# Mutating a minibinder against an AraC-like ligand binding domain

The target is an AraC-like ligand binding domain protein from Gammaproteobacteria.

Target sequence: MSNWVDISKDTNTGIETIRAHFTGHAYDPHWHSSYLIGVTESGIQQFHCRKKQINSHAGQVFMLEPEEIHDGHAPASDGFTYQMLYLHPEWLKQRLQGLFHNSPDHYELVIDAPLKSDEQLAIITSQAFRHLHYKEMNIVKDNSLDGACHCESSEPPIRKSPMAIICEPL

Starting minibinder: MSKRLELVERRRVKVDGREVTVELWRLEDGKPAYVLNPPDLSSLWDAAEEPYTEEEIEEFFKEYQ

Computed backbone of the complex, before any changes:
Amino acid sequence: MSNWVDISKDTNTGIETIRAHFTGHAYDPHWHSSYLIGVTESGIQQFHCRKKQINSHAGQVFMLEPEEIHDGHAPASDGFTYQMLYLHPEWLKQRLQGLFHNSPDHYELVIDAPLKSDEQLAIITSQAFRHLHYKEMNIVKDNSLDGACHCESSEPPIRKSPMAIICEPL
Amino acid sequence: MSKRLELVERRRVKVDGREVTVELWRLEDGKPAYVLNPPDLSSLWDAAEEPYTEEEIEEFFKEYQ
């Protein structure tokens, strides 16, 4: 089975979503400027984060802070499929401040563990994903969706030449 | 809005004495696209919105052979 990605950007919120399938190697070590919140849909997703090796099984929720270095690998030949949301930190910060009266204090979401076995969280995360990615009509009650409402701008796609991309530091 | 890409090939190329991985992805409609330093979402969107032609990809690799 080939590796594939299915990417989307919600026009109302600007939130980006991905559903992907990988066998073997998935990602070299890298980082994102967004919070990552996702669910392993099938198989086992192996990644290294904070000097730990983590195996996310189907139904588990994985969460990463901005700028955390991580990779991705499929330890089993069947590969893995996952769903994920990219949440911009400033958007999330504004959402959290709106929920609490302690604005404008130093609110920052800290993720203490990158993997969580929580069936309700997985259901809510997947429902938020399907609503944003496929426009499914779901009743959503999770804080992830509340934290994902509205992104004003996307990163400009300036590097069109493969050479410009190759010459940039990774 | 939703774009599906499939990984076709990974290549290791040398640029200024460094080995880098370059991935060729293909859009659902069969157009070739190219993603360097895969995969982050921005590069996948760039590849999906402005896919390279086969001629452009060949010219790229001729320059770095």

Every structure and every effect on binding here is a computed prediction, and none has been measured.

## 1. D46T and Y52F

The first mutant changes binder residues D46, in the first helix, and Y52, in a loop. Neither has a steady contact with the target. The prediction classes the pair as affinity-reducing. The binder shifts position, yet T46 and F52 make no lasting contact either, so the contacts leave the loss unexplained. The starting sequence remains the working design.

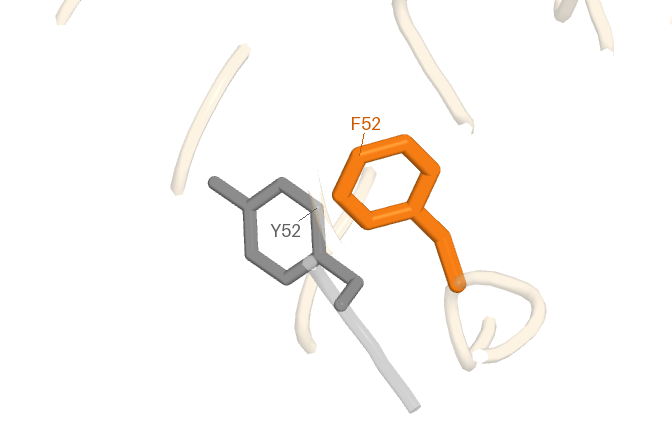
Y52F with the old binder laid onto the new pose, the old side chain gray and the new one orange; target residues, blue in these close-ups, are too distant to appear. The close-ups each come from a single predicted structure, whose polar contacts are dashed; a bond that most other predictions lack is treated as absent in the text.

## 2. L7I and N37Q

L7, in the binder's first strand, rests against the target's N3 and shares a backbone hydrogen bond with it. Loop residue N37 has no regular partner in the starting model. Together, L7I and N37Q seem to diminish predicted affinity sharply, and both are dropped. The binder can no longer be placed reliably. Isoleucine branches closer to the backbone than leucine and may fit poorly here, though the longer Q37 could also be responsible.

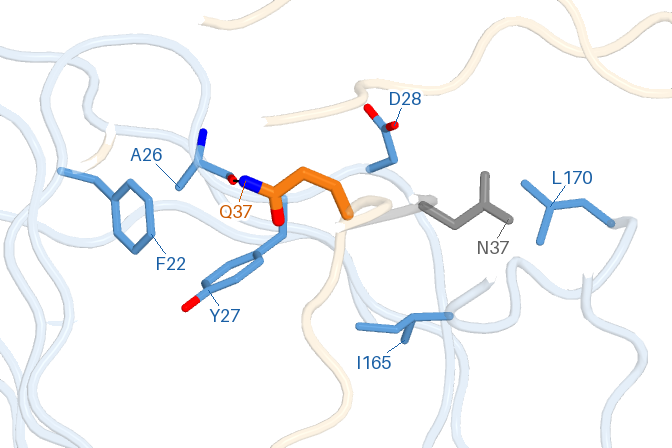
N37Q beside target residues including F22, A26, Y27 and D28.

## 3. L36E and L41Y

L36, in the binder's third strand, has no stable hold on the target, while L41, in the first helix, lies against the target's I7, E16 and Y86. This mutant's predicted binding is on par with the working design's, so it is not adopted. In a shifted pose, E36 stays unengaged. Y41 touches the target's I7, S8 and E16 and hydrogen-bonds to the backbone of S8 and K9, perhaps making up for the lost Y86 contact.

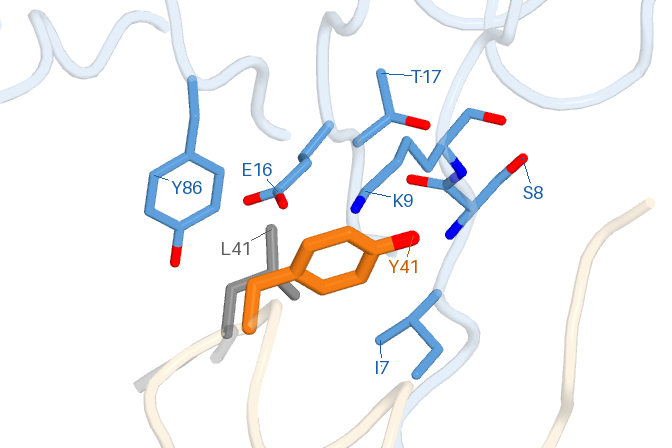
L41Y among target residues I7, S8, K9, E16, T17 and Y86.

## 4. L5V and P39F

The binder's L5 pairs its backbone with the target's V5 and leans on V5 and I7. Loop residue P39 sits against the target's Y27. Under L5V and P39F, computed affinity moves steeply downward, and neither is kept. No trustworthy complex emerges. Valine may be too short to cover the hydrophobic patch, or the loop may need proline's rigidity.

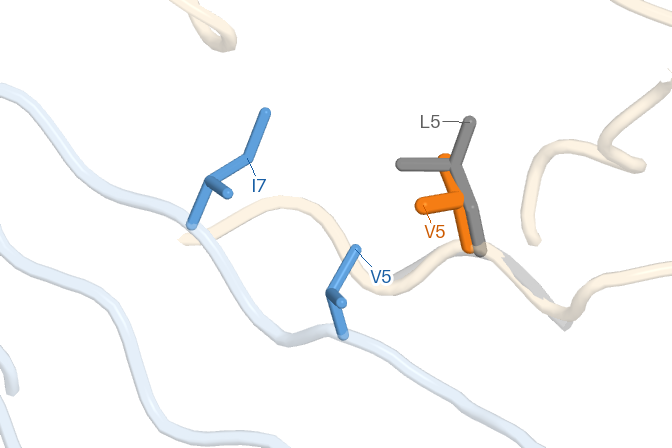
L5V next to the target's V5 and I7.

## 5. L44P and W45H

Both positions lie in the binder's first helix, where L44 touches the target's I7 and W45 spreads over I7, S8 and K9. The change is predicted to hurt badly, so the working design stands. The binder's placement becomes uncertain. Proline lacks the backbone NH that a helix uses, and histidine offers less nonpolar surface than tryptophan, so either could undo the packing around the target's I7.

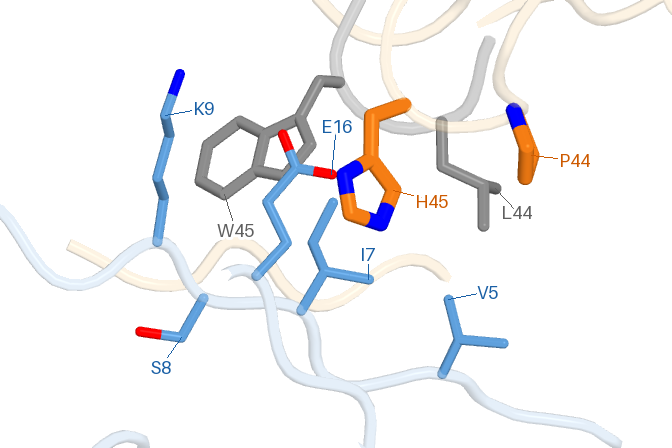
L44P and W45H laid onto the earlier pose, near target residues V5, I7, S8, K9 and E16.

## 6. R4Y and Y64M

R4, in the binder's first strand, lies along the target's W4. Y64, in the second helix, has no persistent target contact. Against the working design, this mutant's modelled binding is judged far worse, and it is set aside. There is no dependable pose to inspect. Arginine can rest its flat, charged tip on a tryptophan ring, an interaction tyrosine may fail to replace.

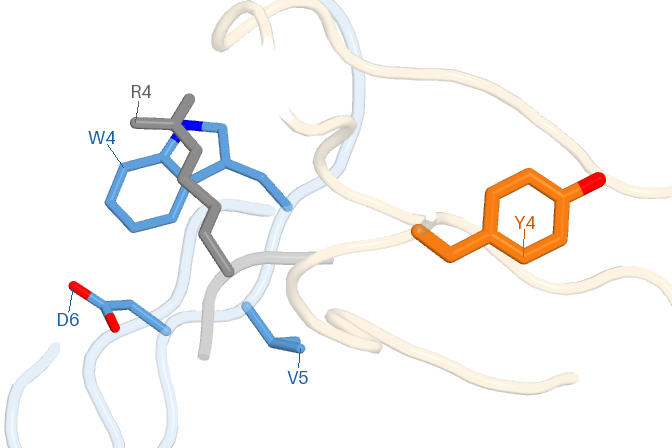
R4Y laid onto the earlier pose, by the target's W4, V5 and D6.

## 7. R4M and Y64W

The same binder positions change again: R4, the partner of the target's W4, becomes methionine, and the uninvolved Y64 becomes tryptophan. The prediction labels this mutant strongly affinity-reducing, and it is discarded. Again the complex is uncertain. Methionine is long and flexible but uncharged, so arginine's charge may matter. Both R4 mutants also replace Y64, however, which could be supporting the binder's own fold.

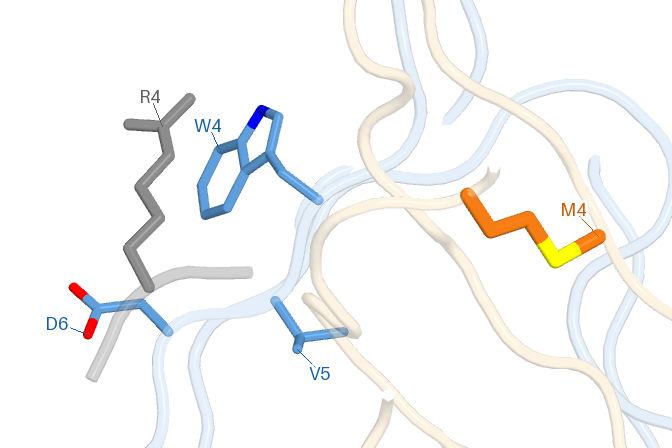
R4M laid onto the earlier pose, with target residues W4, V5 and D6.

## 8. E6M and L44G

E6, in the binder's first strand, only grazes the target's S2, N3 and W4, while L44 meets the target's I7. E6M with L44G seems to cut expected affinity severely, and neither goes forward. No convincing arrangement of the two chains is found. Glycine removes the hydrophobic side chain and, like proline, tends to destabilize helices. That would fit both L44 mutants, although neither tests the position alone.

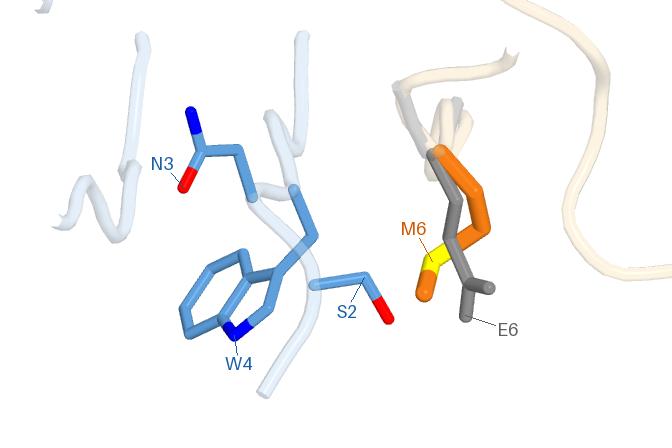
E6M near the target's S2, N3 and W4.

## 9. L36M and W45K

The binder's L36 holds no steady contact, whereas W45 covers the target's I7, S8 and K9. Predicted binding for this mutant is weaker than for the working design, which stays. M36 finds no partner. K45 still touches the target's I7 and forms a salt bridge with E16, but it brings a positive charge close to the target's K9. The bridge probably cannot repay that repulsion and the loss of a broad ring.

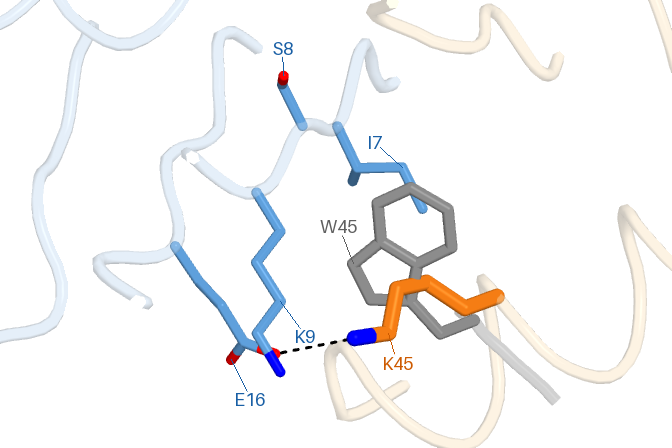
W45K with target residues I7, S8, K9 and E16.

## 10. K3E and R10A

Both mutations fall in the binder's first strand. K3 shares a backbone hydrogen bond with the target's I7, and R10 rests on the target's H25 and hydrogen-bonds to its backbone. With this pair, predicted affinity falls a long way, and the mutant is rejected. The model cannot settle on a pose. Alanine cannot supply arginine's reach or side-chain hydrogen bonds, and E3 may be repelled by the target's nearby D6.

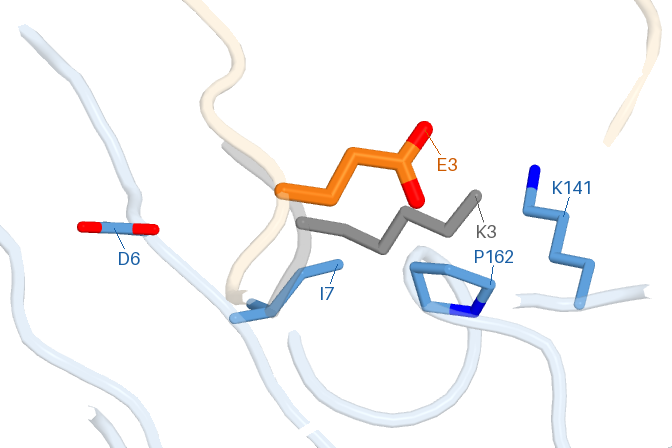
K3E with target residues D6, I7, K141 and P162.

## 11. R18K and L41Y

R18, in the binder's second strand, has no regular target partner, and L41 nestles against the target's I7, E16 and Y86. The change seems to do essentially nothing to predicted binding, and it is not retained. K18 stays unengaged, while Y41 keeps leucine's partners and hydrogen-bonds to the target's S8 backbone. As the pose shifts, the binder's P38 reaches the target's D28 and L44 leaves I7. Tyrosine appears tolerated in both mutants that carry it.

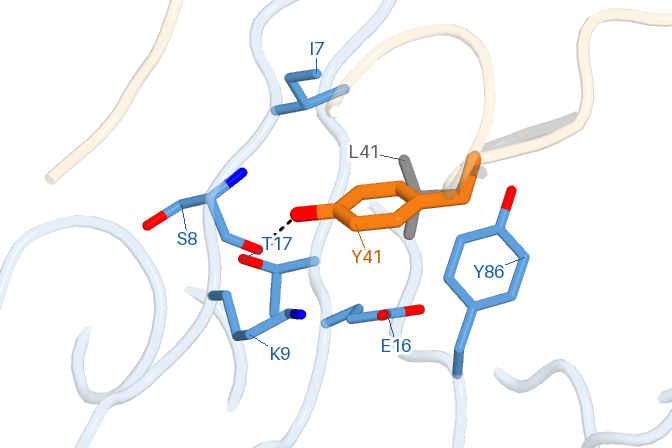
L41Y surrounded by the target's I7, S8, K9, E16, T17 and Y86.

## 12. L36F and Y52K

Neither L36, in the binder's third strand, nor Y52, in a loop, engages the target consistently. The mutant's computed binding is judged better, and it becomes the working design, carrying both mutations forward. F36 and K52 have no steady target contacts either, so direct contacts do not explain the gain. One or both may act through the binder's own structure.

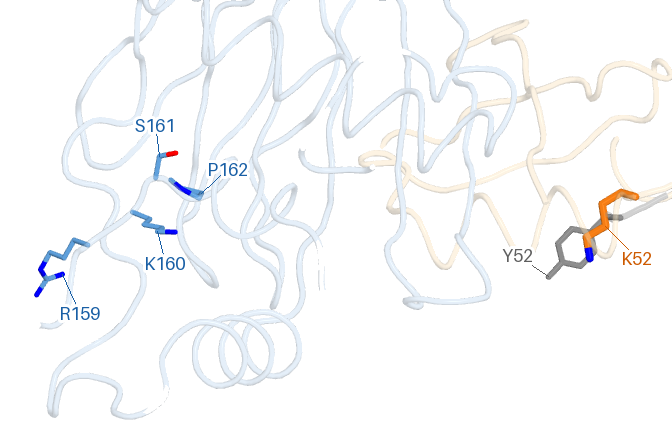
Y52K near target residues R159, K160, S161 and P162.

## 13. L5F and N37E

In the current working design, the binder's L5 touches the target's V5 and pairs with its backbone, and N37 hydrogen-bonds to the backbone of the target's A26 and D28. This pair is classed as affinity-reducing in the prediction and is left behind. F5 keeps the V5 contacts and also reaches I7. But E37 loses its hold, and the binder's R10 loses a hydrogen bond to the target's A26 backbone. Glutamate cannot donate hydrogen bonds as asparagine does, and may be repelled by D28.

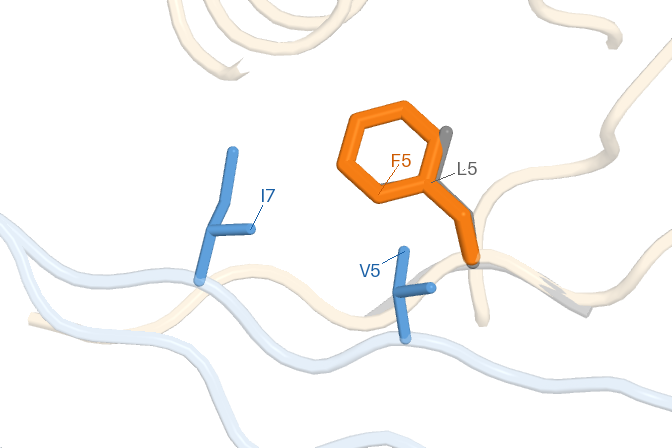
L5F against the target's V5 and I7.

## 14. M1F and L5I

The binder's first residue, M1, brushes the target's I7, S8 and K9, while L5 has its backbone and side-chain contacts with the target's V5. M1F and L5I seem to lower modelled affinity greatly, so the working design is unchanged. I5 keeps leucine's contacts, and F1 merely skims the same target residues plus K135. The contacts do not account for so large a drop, though both mutants with a β-branched residue at position 5 fare badly.

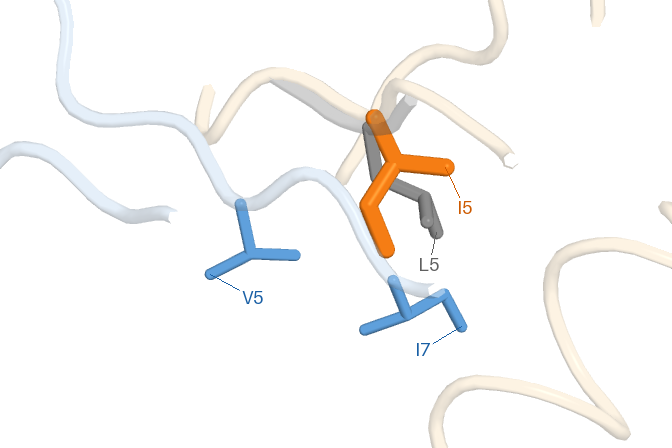
L5I alongside target residues V5 and I7.

## 15. L5F and Y34L

L5, which sits against the target's V5, changes together with Y34, a third-strand binder residue without a steady target contact. Binding is predicted to be stronger than the working design's, and both mutations are carried forward. F5 keeps the backbone pairing and spans the target's V5 and I7, while L34 stays unengaged. Elsewhere, the target's D28 gains a salt bridge from the binder's R12 and a hydrogen bond from T21. The larger ring may cover the hydrophobic patch better, and the smaller L34 may let neighbors rearrange, but their contributions cannot be separated.

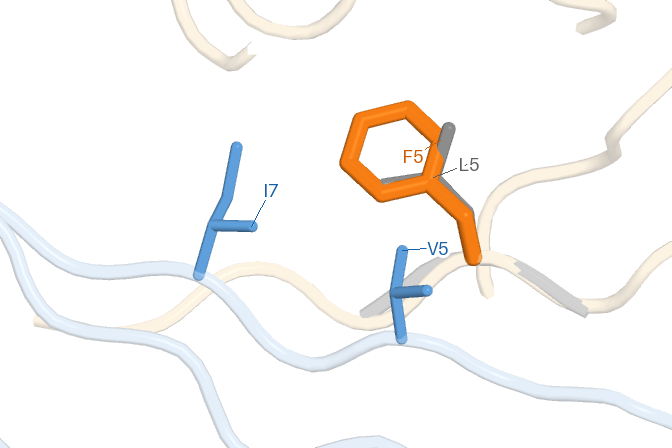
L5F beside V5 and I7 of the target.

## 16. E28P and N37E

Both are binder loop positions. E28 has no lasting target contact, and N37 bonds to the backbone of the target's A26 and D28. Under this pair, expected affinity drops heavily, and neither mutation is kept. P28 and E37 make no steady contacts. The binder's R4 gains packing and a salt bridge with the target's D6, and D40 meets the target's H32. However, binder residues S2, F5 and W25 lose their hydrogen bond to D6, packing with V5 and packing with W4, respectively. Both N37E mutants lose ground, which suggests asparagine matters, though proline may add strain here.

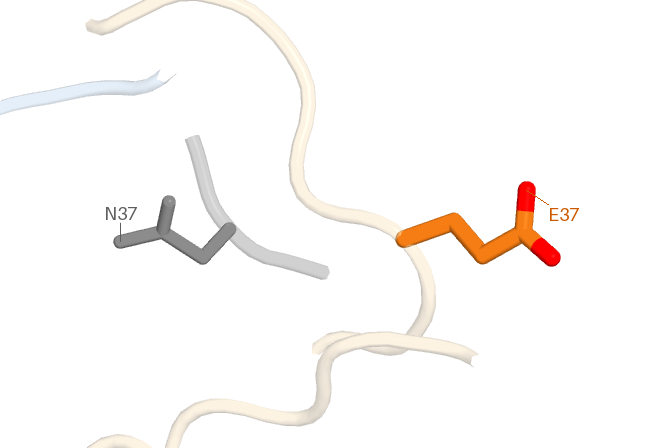
N37E with the old binder laid onto the new pose and no target residue close enough to draw.

## What this target wants

The best design is mutant 15, which carries L5F, Y34L, L36F and Y52K. It is predicted to bind far better than the starting design, with a confidently modelled interface.

Final minibinder: MSKRFELVERRRVKVDGREVTVELWRLEDGKPALVFNPPDLSSLWDAAEEPKTEEEIEEFFKEYQ

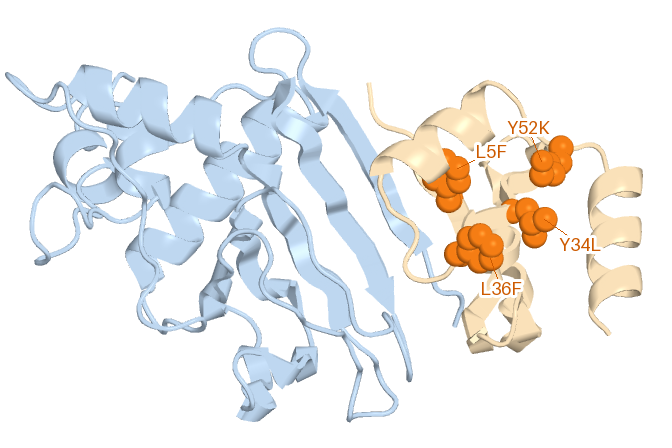
The final complex, with the target pale blue, the binder pale orange and the side chains that differ from the start as orange spheres.

The predictions favor a binder strand that pairs with the target's N-terminal strand, joining binder positions 3, 5 and 7 to the target's I7, V5 and N3. Along it, they favor lysine at 3, arginine at 4 against the target's W4, phenylalanine or leucine at 5, and leucine at 7. The binder's W25 adds cover over the target's W4, V5 and F22. The binder's first helix surrounds the target's I7 with bulky side chains: leucine or tyrosine at 41, leucine at 44 and tryptophan at 45.

The target's H25 to D28 loop appears to want hydrogen-bond donors and positive charge, supplied by the binder's R10, R12, T21 and N37, while P38 and P39 rest against the target's Y27. The best design also has L34, F36 and K52, despite their lack of steady target contacts.

The predictions disfavor β-branched residues at 5 and 7, helix breakers at 44, histidine or lysine at 45, glutamate or glutamine at 37, and removal of the arginines at 4 and 10. Every mutant changes two positions, so each preference is an inference from paired mutations.